Designing an antibody against a universal stress protein

The site on this universal stress protein from Actinomycetota posed a mixed chemical problem. Its loops and short strands displayed greasy methionine, phenylalanine and proline side chains, with an aspartate among them and two glutamates on the adjoining helix. A binder had to cover the nonpolar surface while accommodating those charges.

Target sequence: MSKVRKIIVGVDGSESSLTALLWALGEARLRNTEVEVIHSWSLTPMVDPMGFASFVPIEELSAAATNVVDGMMKKVAEFVGPTKVTTKIARGPAAATLIESAKDAELLVVGRRGHGGFMGLLLGSVAQQVAHHGPCPVVIVSDENK

Starting antibody variable domains: VH: EVQLQQSGAELVKPGASVKLSCTASGFTISDDWMHWVKQRPEQGLEWIGRIDLKKGTTKYDPKFQGKATITADTSSNTAYLQLSSLTSEDTAVYYCARGIGIFYWGQGTTLTVSS VL: DIVLTQSQKFMSTSVGDRVSVTCKASQNIEIVLAWYQQKPGQSPKALIYSATNRASGVPDRFTGSGSGTDFTLTISNVQSEDLAEYFCQQSYYSPFTFGGGTKLEIK

The two are predicted to dock like this:
């Protein structure tokens, strides 16, 4: 290996993904590599007050996704240091997006759970999928053990 | 079912301003998006913009930037459309509507701009 | 801006027939398309949302189909009260836009 590959971290705005991002920044400093922060979103229906399932306009979903990433980056700003950090907002199923992006990555880092995670010891669906199908070493970061 | 009651027909002179109203019943306007739509026979239906009171945002079609101002009053459950610097091109039927992925329409307000 | 084109401005049909109203989007809008009926002298009324779902109270003879750029409203067993103008509308990306309308005449 003549080139150190970047670390990819998946985020969704949750505390679990924030812990994963902080871990990835620490690890990238130790490995002297860069971090790519990936957030994936999809077109999903929402129920209006009259009970119809309908879709929010795509630009509203895209803007919300940008706010998630911007908010996460603000929270970790003092921990970035000299590490090069890039962000990617993608559209599609989160696990599939992360797996595809991680084909040439040093590590793929995710939180144990995302929004709406289970109580107890179960892994979130994204963590389970990347652990089973990740093309590189996968790190699942617990928000309780930092 | 959406119920929207719009203010009555208006006859105004060029250069004036007008404020049209739309009062909702059966829902609270802060729980949905409120839209305004212009209809003319030759130009069809044109979306003017919407207000999302929950997020405190408005959006307009660029064609109506500076012409239209959308506001709302949650205490009266009423949305408003103000049109400024009126010209004959502003003569139309104006609809309010609620919804995100499908609109439920008020009865329309006819605005006539004539000298 | 996303342009919605209804290529048939005027259509004529008979009671009991099947008629299809088309709507073509200038770009992929997935399924974020609605259909409205506007009878003479009335405001538009909701027919179809999300390309295929009937709004409350809409008869089963109205069906929506399509995705991406090509959408169709089909009226089976046309009734005399279906005399109206039919509009498609996208709410995928602002500004929200409408098709030019299709006026359906019943013989």
């Amino acid at each position: 290996m003549s080139k150190v590959r970047k670390i990819i971290v998946g985020v969704d705005g949750s505390e679990s993904s924030l812990t994963a991002l902080l871990w990835a920044l620490g690890e990238a400093r130790l490995r002297n590599t860069e971090v790519e922060v990936i957030h994936s979103w999809s077109l999903t229906p929402m129920v209006d007050p009259m009970g119809f399932a309908s879709f929010v306009p795509i630009e509203e979903l895209s803007a919300a996704a940008t706010n998630v990433v911007d908010g996460m980056m603000k929270k970790v700003a003092e921990f970035v240091g000299p590490t090069k950090v890039t962000t990617k907002i993608a559209r599609g199923p989160a696990a599939a997006t992360l797996i595809e992006s991680a084909k040439d990555a040093e590590l793929l880092v995710v939180g144990r759970r995302g929004h709406g995670g289970f109580m107890g010891l179960l892994l979130g669906s994204v963590a389970q999928q990347v652990a089973h199908h990740g093309p590189c070493p996968v790190v699942i970061v617990s928000d309780e053990n930092k | 079912e959406v119920q929207l009651q719009q203010s009555g027909a208006e006859l105004v002179k060029p250069g004036a301003s007008v404020k049209l109203s739309c009062t909702a019943s059966g829902f609270t306007i802060s729980d949905d998006w409120m839209h305004w739509v212009k209809q003319r026979p030759e130009q069809g239906l044109e979306w003017i913009g919407r207000i999302d009171l929950k997020k405190g945002t408005t959006k307009y079609d660029p064609k109506f930037q500076g012409k239209a101002t959308i506001t709302a009053d949650t205490s009266s459950n009423t949305a408003y459309l103000q049109l400024s610097s009126l010209t004959s091109e502003d003569t139309a039927v104006y609809y309010c509507a609620r919804g995100i992925g499908i609109f439920y329409w008020g009865q329309g307000t006819t605005l006539t701009v004539s000298s | 801006d996303i342009v919605l084109t209804q290529s048939q401005k005027f259509m004529s049909t008979s009671v009991g027939d099947r008629v299809s109203v088309t709507c073509k989007a200038s770009q992929n809008i997935e399924i974020v398309l609605a259909w409205y009926q506007q009878k003479p002298g009335q405001s538009p009324k909701a027919l179809i949302y999300s390309a295929t779902n009937r709004a409350s109270g809409v008869p089963d003879r109205f069906t929506g189909s399509g995705s991406g750029t090509d959408f169709t409203l089909t009226i089976s067993n046309v009734q005399s009260e279906d005399l109206a103008e039919y509009f498609c509308q996208q709410s995928y990306y602002s500004p929200f836009t409408f098709g030019g309308g299709t006026k359906l005449e019943i013989k």

The structures and all effects on binding described here were computed rather than measured. Residues are numbered sequentially along each chain, not by an antibody convention. Each design was built on and compared with the template, meaning the best design up to that point.

Design 1. The changes were heavy-chain Asp32→Ser + light-chain Ile31→Leu. The aspartate had rested on target Pro49, near the like charge of target Asp48, and the isoleucine had touched target Phe55. Next to the template, this variant was predicted to bind about equally well, and it was not kept. The serine made no lasting contact and the leucine only grazed Phe55, so lost packing may have offset any relief from repulsion.

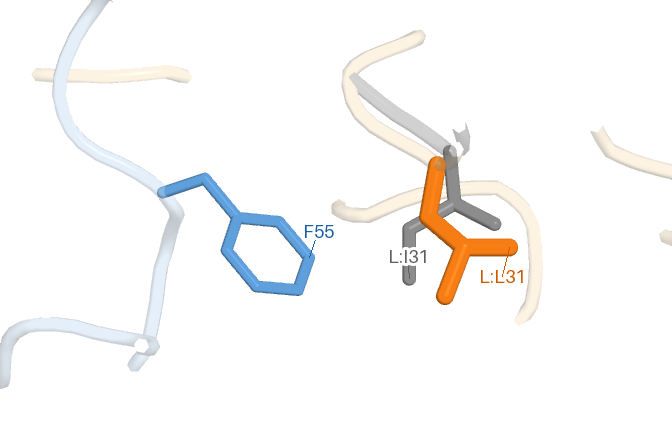
Light-chain Ile31→Leu beside target Phe55, with the old side chain gray, the new one orange and the target blue. These views use one predicted model apiece and draw its polar contacts as dashes; only those that persist from model to model count as bonds in the text.

Design 2. Heavy-chain Arg50→Lys altered a residue that formed a salt bridge with target Glu60. Where this change was made, predicted affinity fell sharply, and the template stood. The variant could not be placed reliably on the target, leaving its contacts unknown. Since lysine kept the positive charge, arginine's reach and broad hydrogen-bonding group probably mattered.

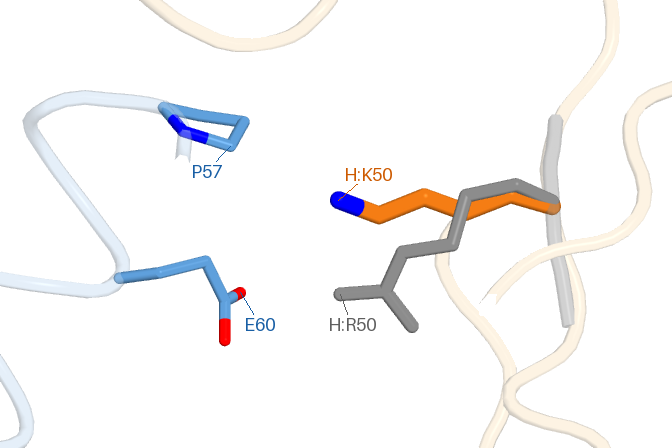
Heavy-chain Arg50→Lys, overlaid on the template's pose, with target Pro57 and Glu60.

Design 3. Heavy-chain Arg98→Tyr replaced a side chain lying against target Met50. According to the prediction, it made the antibody no better or worse at holding the target, and it was set aside. The tyrosine only brushed target Pro49, while heavy-chain Tyr104 took up contact with Met50, perhaps an even exchange.

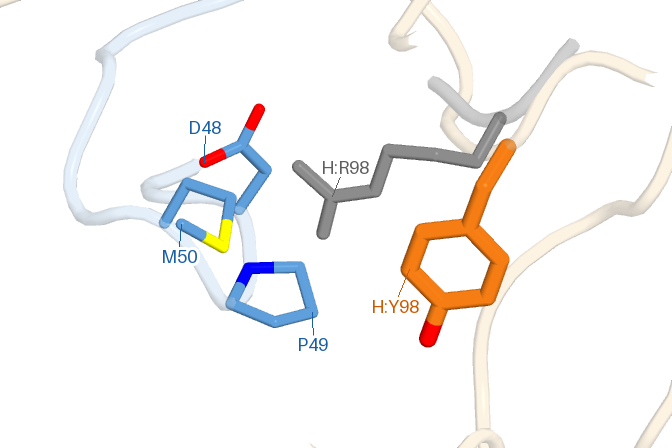
Heavy-chain Arg98→Tyr with target Asp48, Pro49 and Met50.

Design 4. Heavy-chain Arg98→Tyr + Phe103→Tyr replaced the arginine on target Met50 and a phenylalanine with no stable target contact. The pair was worth a look, because it improved predicted binding, and it became the template. Tyr98 made no lasting contact, but Tyr103 settled against target Phe52. Heavy-chain Tyr104 again reached Met50, and heavy-chain Lys55 lost its salt bridge to target Glu60. Because Tyr98 alone had been neutral, the gain probably came from ring packing at position 103, possibly with Tyr98's help.

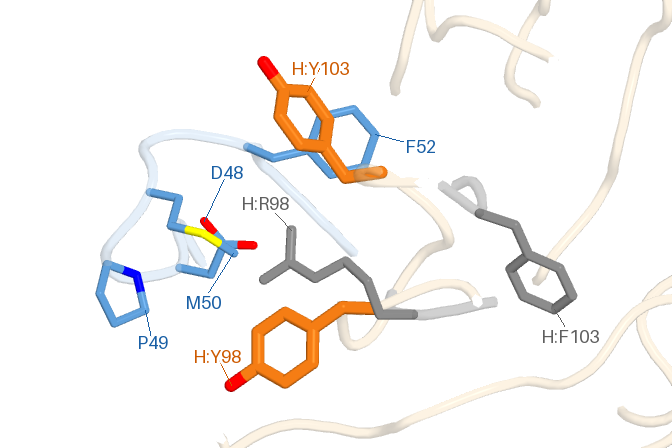
Heavy-chain Arg98→Tyr + Phe103→Tyr with target Asp48, Pro49, Met50 and Phe52.

Design 5. In heavy-chain Asp31→Ser + light-chain Tyr93→Met, the aspartate had lacked a steady partner, while the tyrosine had lain against target Ile58 and Glu59. Computed binding went up, and both changes were carried forward. The serine also lacked a partner, and the methionine touched only Ile58. A flexible nonpolar chain may have suited Ile58, or shedding a negative charge may have helped near an acidic site. The two effects were not separated.

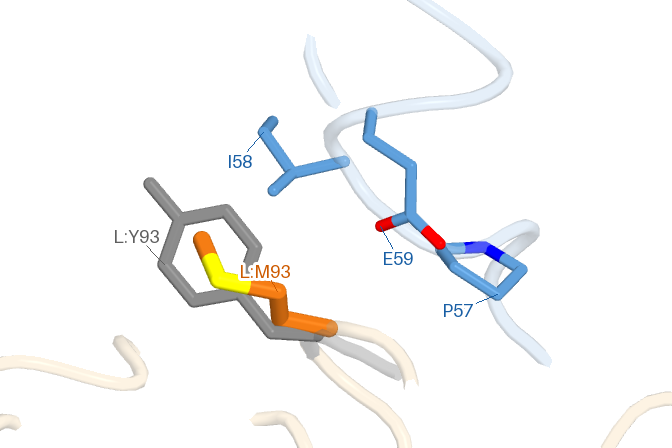
Light-chain Tyr93→Met with target Pro57, Ile58 and Glu59.

Design 6. Heavy-chain Gly101→Tyr + light-chain Ser94→Tyr enlarged a glycine that skimmed target Phe52 and Ser54 and a serine hydrogen-bonded to target Glu59. Benchmarked against the template, the variant ranked about equally for predicted binding and was dropped. Tyr101 met Ser54, while Tyr94 covered target Pro57, Glu59 and Glu60, keeping the backbone hydrogen bond to Glu59 and adding a bond to Glu60. However, heavy-chain Lys59 lost its salt bridges to both glutamates and light-chain Tyr49 left target Ala53, which plausibly cancelled the gains.

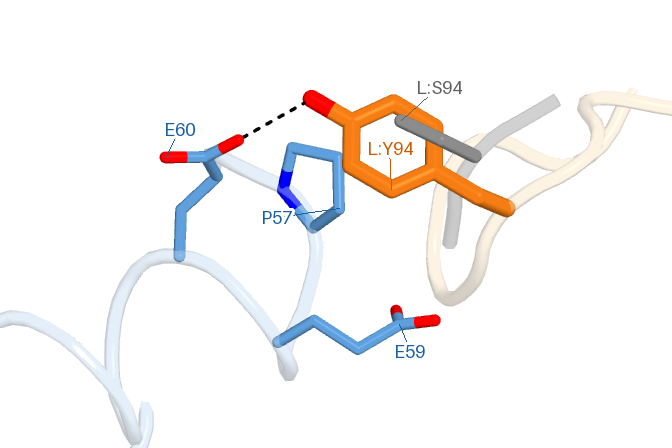
Light-chain Ser94→Tyr with target Pro57, Glu59 and Glu60.

Design 7. The changes were heavy-chain Gly101→Leu + light-chain Ser91→Phe. The glycine had lightly touched target Phe52 and Ser54, and the serine had done the same at target Phe55 and Pro57. Next to the template, this variant was predicted to bind far worse, and it was discarded. No dependable bound structure emerged. Position 101 had just accepted tyrosine, so crowding at light-chain position 91 seemed the likelier cause, though neither change was tested alone.

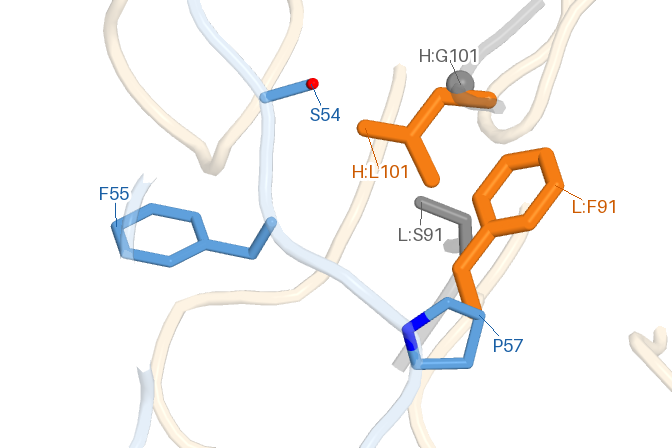
Heavy-chain Gly101→Leu + light-chain Ser91→Phe with target Ser54, Phe55 and Pro57.

Design 8. Light-chain Thr52→Ser removed a methyl group from a residue with no regular target contact. With this change, modelled affinity was essentially preserved, and the template stayed. The serine likewise did not engage the target, suggesting that the methyl group had contributed little.

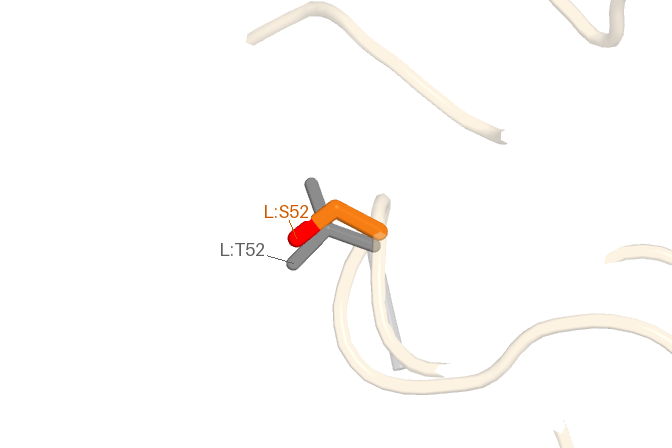
Light-chain Thr52→Ser, with no target residue near enough to draw.

Design 9. Heavy-chain Asp32→Arg + Ile100→Phe reversed the charge near target Asp48 and enlarged a side chain resting on target Met46 and Val56. According to the prediction, the pair made the antibody worse at holding the target, and it was not kept. Yet Arg32 formed a salt bridge with Asp48, Phe100 retained both partners, and light-chain Ser50 gained contact with target Phe55. These contacts did not explain the loss, although the rigid ring may have fitted less comfortably than isoleucine.

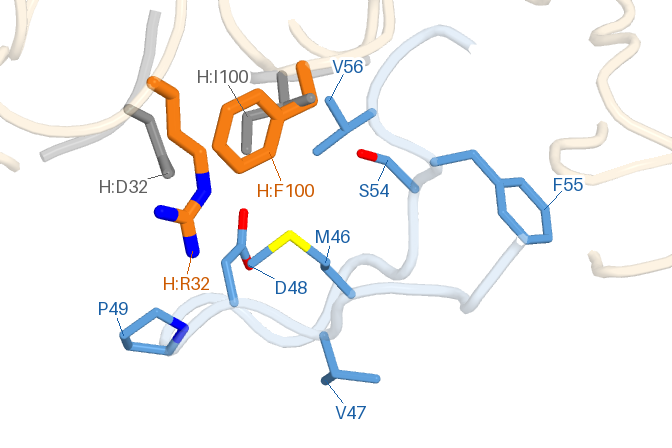
Heavy-chain Asp32→Arg + Ile100→Phe with target residues including Met46, Asp48 and Val56.

Design 10. Light-chain Val32→Thr put a hydroxyl in place of a methyl group on a residue touching target Phe55. It deserved attention because it impaired predicted binding with hardly any change in shape, so valine stayed. The threonine touched target Leu43 as well as Phe55, and light-chain Ser50 also reached Phe55. The likely cost was stripping water from a polar group to set it against nonpolar side chains.

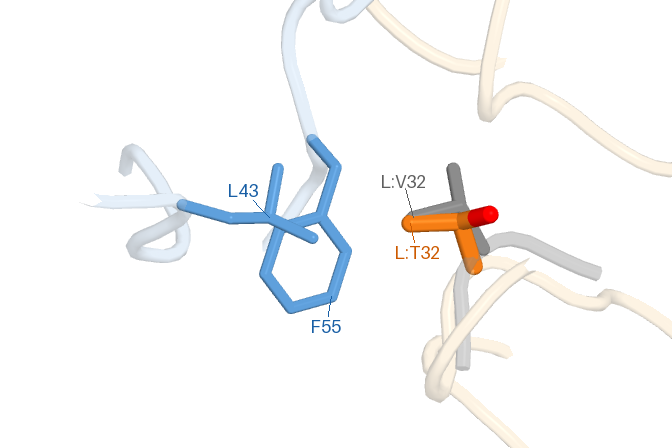
Light-chain Val32→Thr with target Leu43 and Phe55.

Design 11. Heavy-chain Asp32→Ser + Tyr98→Arg removed the charge near target Asp48 and restored arginine where tyrosine now grazed target Met50. Computed binding stayed put, as did the template. Neither new residue held a steady contact, and heavy-chain Lys59 lost its salt bridge to target Glu60. Together with designs 1 and 3, this suggested that positions 32 and 98 were fairly tolerant.

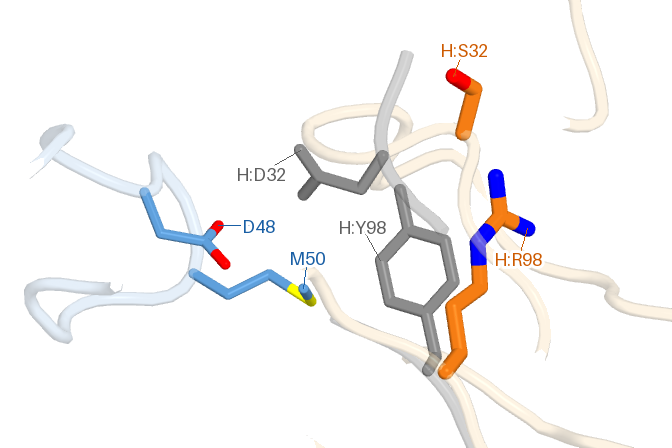
Heavy-chain Asp32→Ser + Tyr98→Arg with target Asp48 and Met50.

Design 12. Heavy-chain Tyr103→Phe + light-chain Tyr49→Leu altered two tyrosines on target Phe52, the second of which also touched target Ala53. Benchmarked against the template, the variant ranked about level for predicted binding and was not adopted. Both replacements still met Phe52, as did light-chain Ser56. Phe103 also reached target Asp48, which no longer lay close to heavy-chain Asp32. In this setting the hydroxyl at 103 appeared dispensable, perhaps because the ring now reached Phe52 without it.

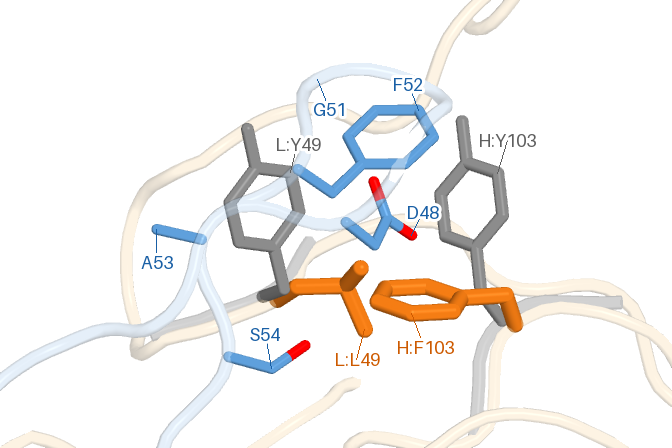
Heavy-chain Tyr103→Phe + light-chain Tyr49→Leu with target residues including Asp48, Phe52 and Ala53.

Design 13. Heavy-chain Ile100→Ala + light-chain Phe96→Leu shrank the isoleucine on target Met46 and Val56 and the phenylalanine on target Pro57. Next to the template, the variant was expected to bind worse, and it was dropped. The alanine only skimmed target Ser54, Phe55 and Val56, and the leucine scarcely reached Pro57. Heavy-chain Trp33 gained contact with Val56, apparently too little to replace the nonpolar packing lost at one or both positions.

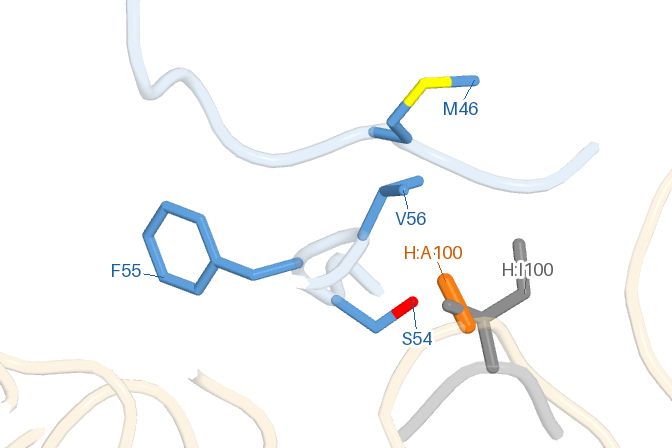
Heavy-chain Ile100→Ala with target Met46, Ser54, Phe55 and Val56.

Design 14. Heavy-chain Phe27→Leu + Asp32→Arg replaced a ring lying on target Met50 and the aspartate near target Asp48. Where both changes were made, predicted affinity was roughly preserved, and the template stood. Arg32 again paired with Asp48, but Leu27 lost hold of Met50 and heavy-chain Lys59 lost its bridge to target Glu60, so gains and losses may have balanced. The result pointed toward Phe100 as the liability in design 9, without proving it.

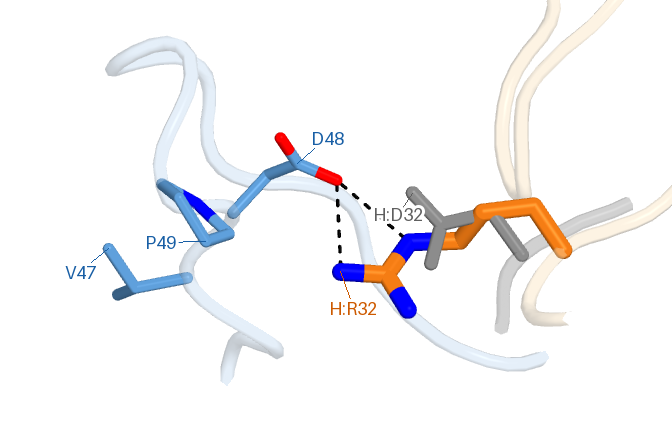
Heavy-chain Asp32→Arg with target Val47, Asp48 and Pro49.

Design 15. Light-chain Ser91→Ile replaced the small polar residue at the edge of target Phe55 and Pro57. According to the prediction, it weakened the antibody's hold on the target, and serine was retained. The isoleucine made only glancing contact with Pro57, while light-chain Ser50 came against Phe55. Read alongside design 7, this suggested that position 91 had little room for a bulky nonpolar group.

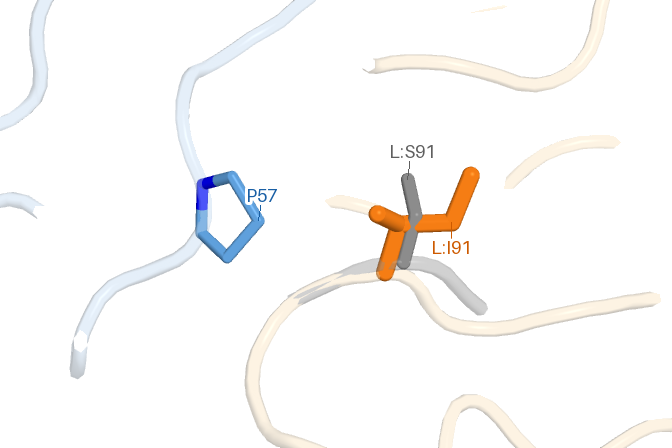
Light-chain Ser91→Ile with target Pro57.

Design 16. Heavy-chain Ile102→Ala shortened a side chain that had no stable target contact. It was worth a look, because it improved predicted binding, and it was carried forward. The alanine made no stable contact either, but heavy-chain Tyr98 now rested on target Pro49 and light-chain Ala55 on target Phe52. The benefit was probably indirect, with less bulk in the loop letting other residues settle closer.

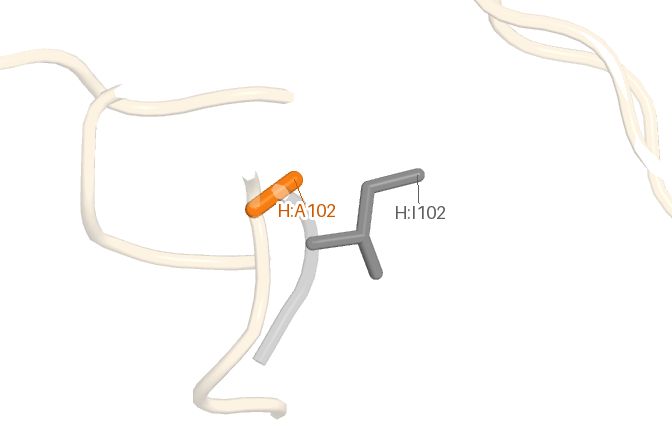
Heavy-chain Ile102→Ala, with no target residue near enough to draw.

Design 16 was the best overall, carrying heavy-chain Asp31→Ser + Arg98→Tyr + Ile102→Ala + Phe103→Tyr and light-chain Tyr93→Met. Its predicted binding was far better than that of the starting antibody, although confidence in the modelled interface was only moderate.

Final sequences: VH: EVQLQQSGAELVKPGASVKLSCTASGFTISSDWMHWVKQRPEQGLEWIGRIDLKKGTTKYDPKFQGKATITADTSSNTAYLQLSSLTSEDTAVYYCAYGIGAYYWGQGTTLTVSS VL: DIVLTQSQKFMSTSVGDRVSVTCKASQNIEIVLAWYQQKPGQSPKALIYSATNRASGVPDRFTGSGSGTDFTLTISNVQSEDLAEYFCQQSYMSPFTFGGGTKLEIK

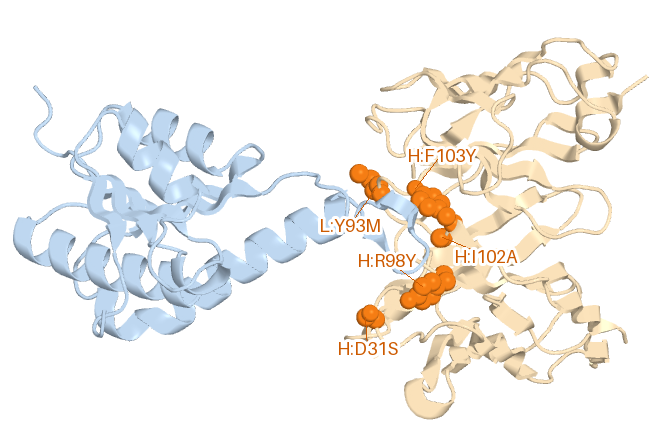
The final complex, with the target pale blue, the antibody pale orange and side chains that differ from the start as orange spheres.

The predictions favored a binder that covered the target's greasy stretch with nonpolar and aromatic side chains. Heavy-chain Val2, Phe27 and Tyr104 met target Met50, while heavy-chain Tyr103 and light-chain Tyr49 and Ala55 gathered around target Phe52. Light-chain Ile31 and Val32 covered target Phe55, and the medium-sized heavy-chain Ile100 lay on target Val56. The rings of heavy-chain Trp33 and light-chain Phe96 held target Pro57, and light-chain Tyr92 and Met93 held target Ile58, with Tyr92 adding a backbone hydrogen bond.

At the charged positions, the predictions favored arginine over lysine at heavy-chain 50, facing target Glu60. Heavy-chain Lys59 bridged target Glu59 and Glu60, light-chain Ser94 hydrogen-bonded to target Glu59, and light-chain Glu30 paired with target Arg91. Small residues were preferred at heavy-chain 102 and light-chain 91. The choices to avoid were bulk at light-chain 91, a polar group at light-chain 32 and, on the weaker evidence of paired changes, resizing heavy-chain Ile100 or shrinking light-chain Phe96. Added contacts did not by themselves ensure better predicted binding, so each had to be weighed against the packing and salt bridges it displaced.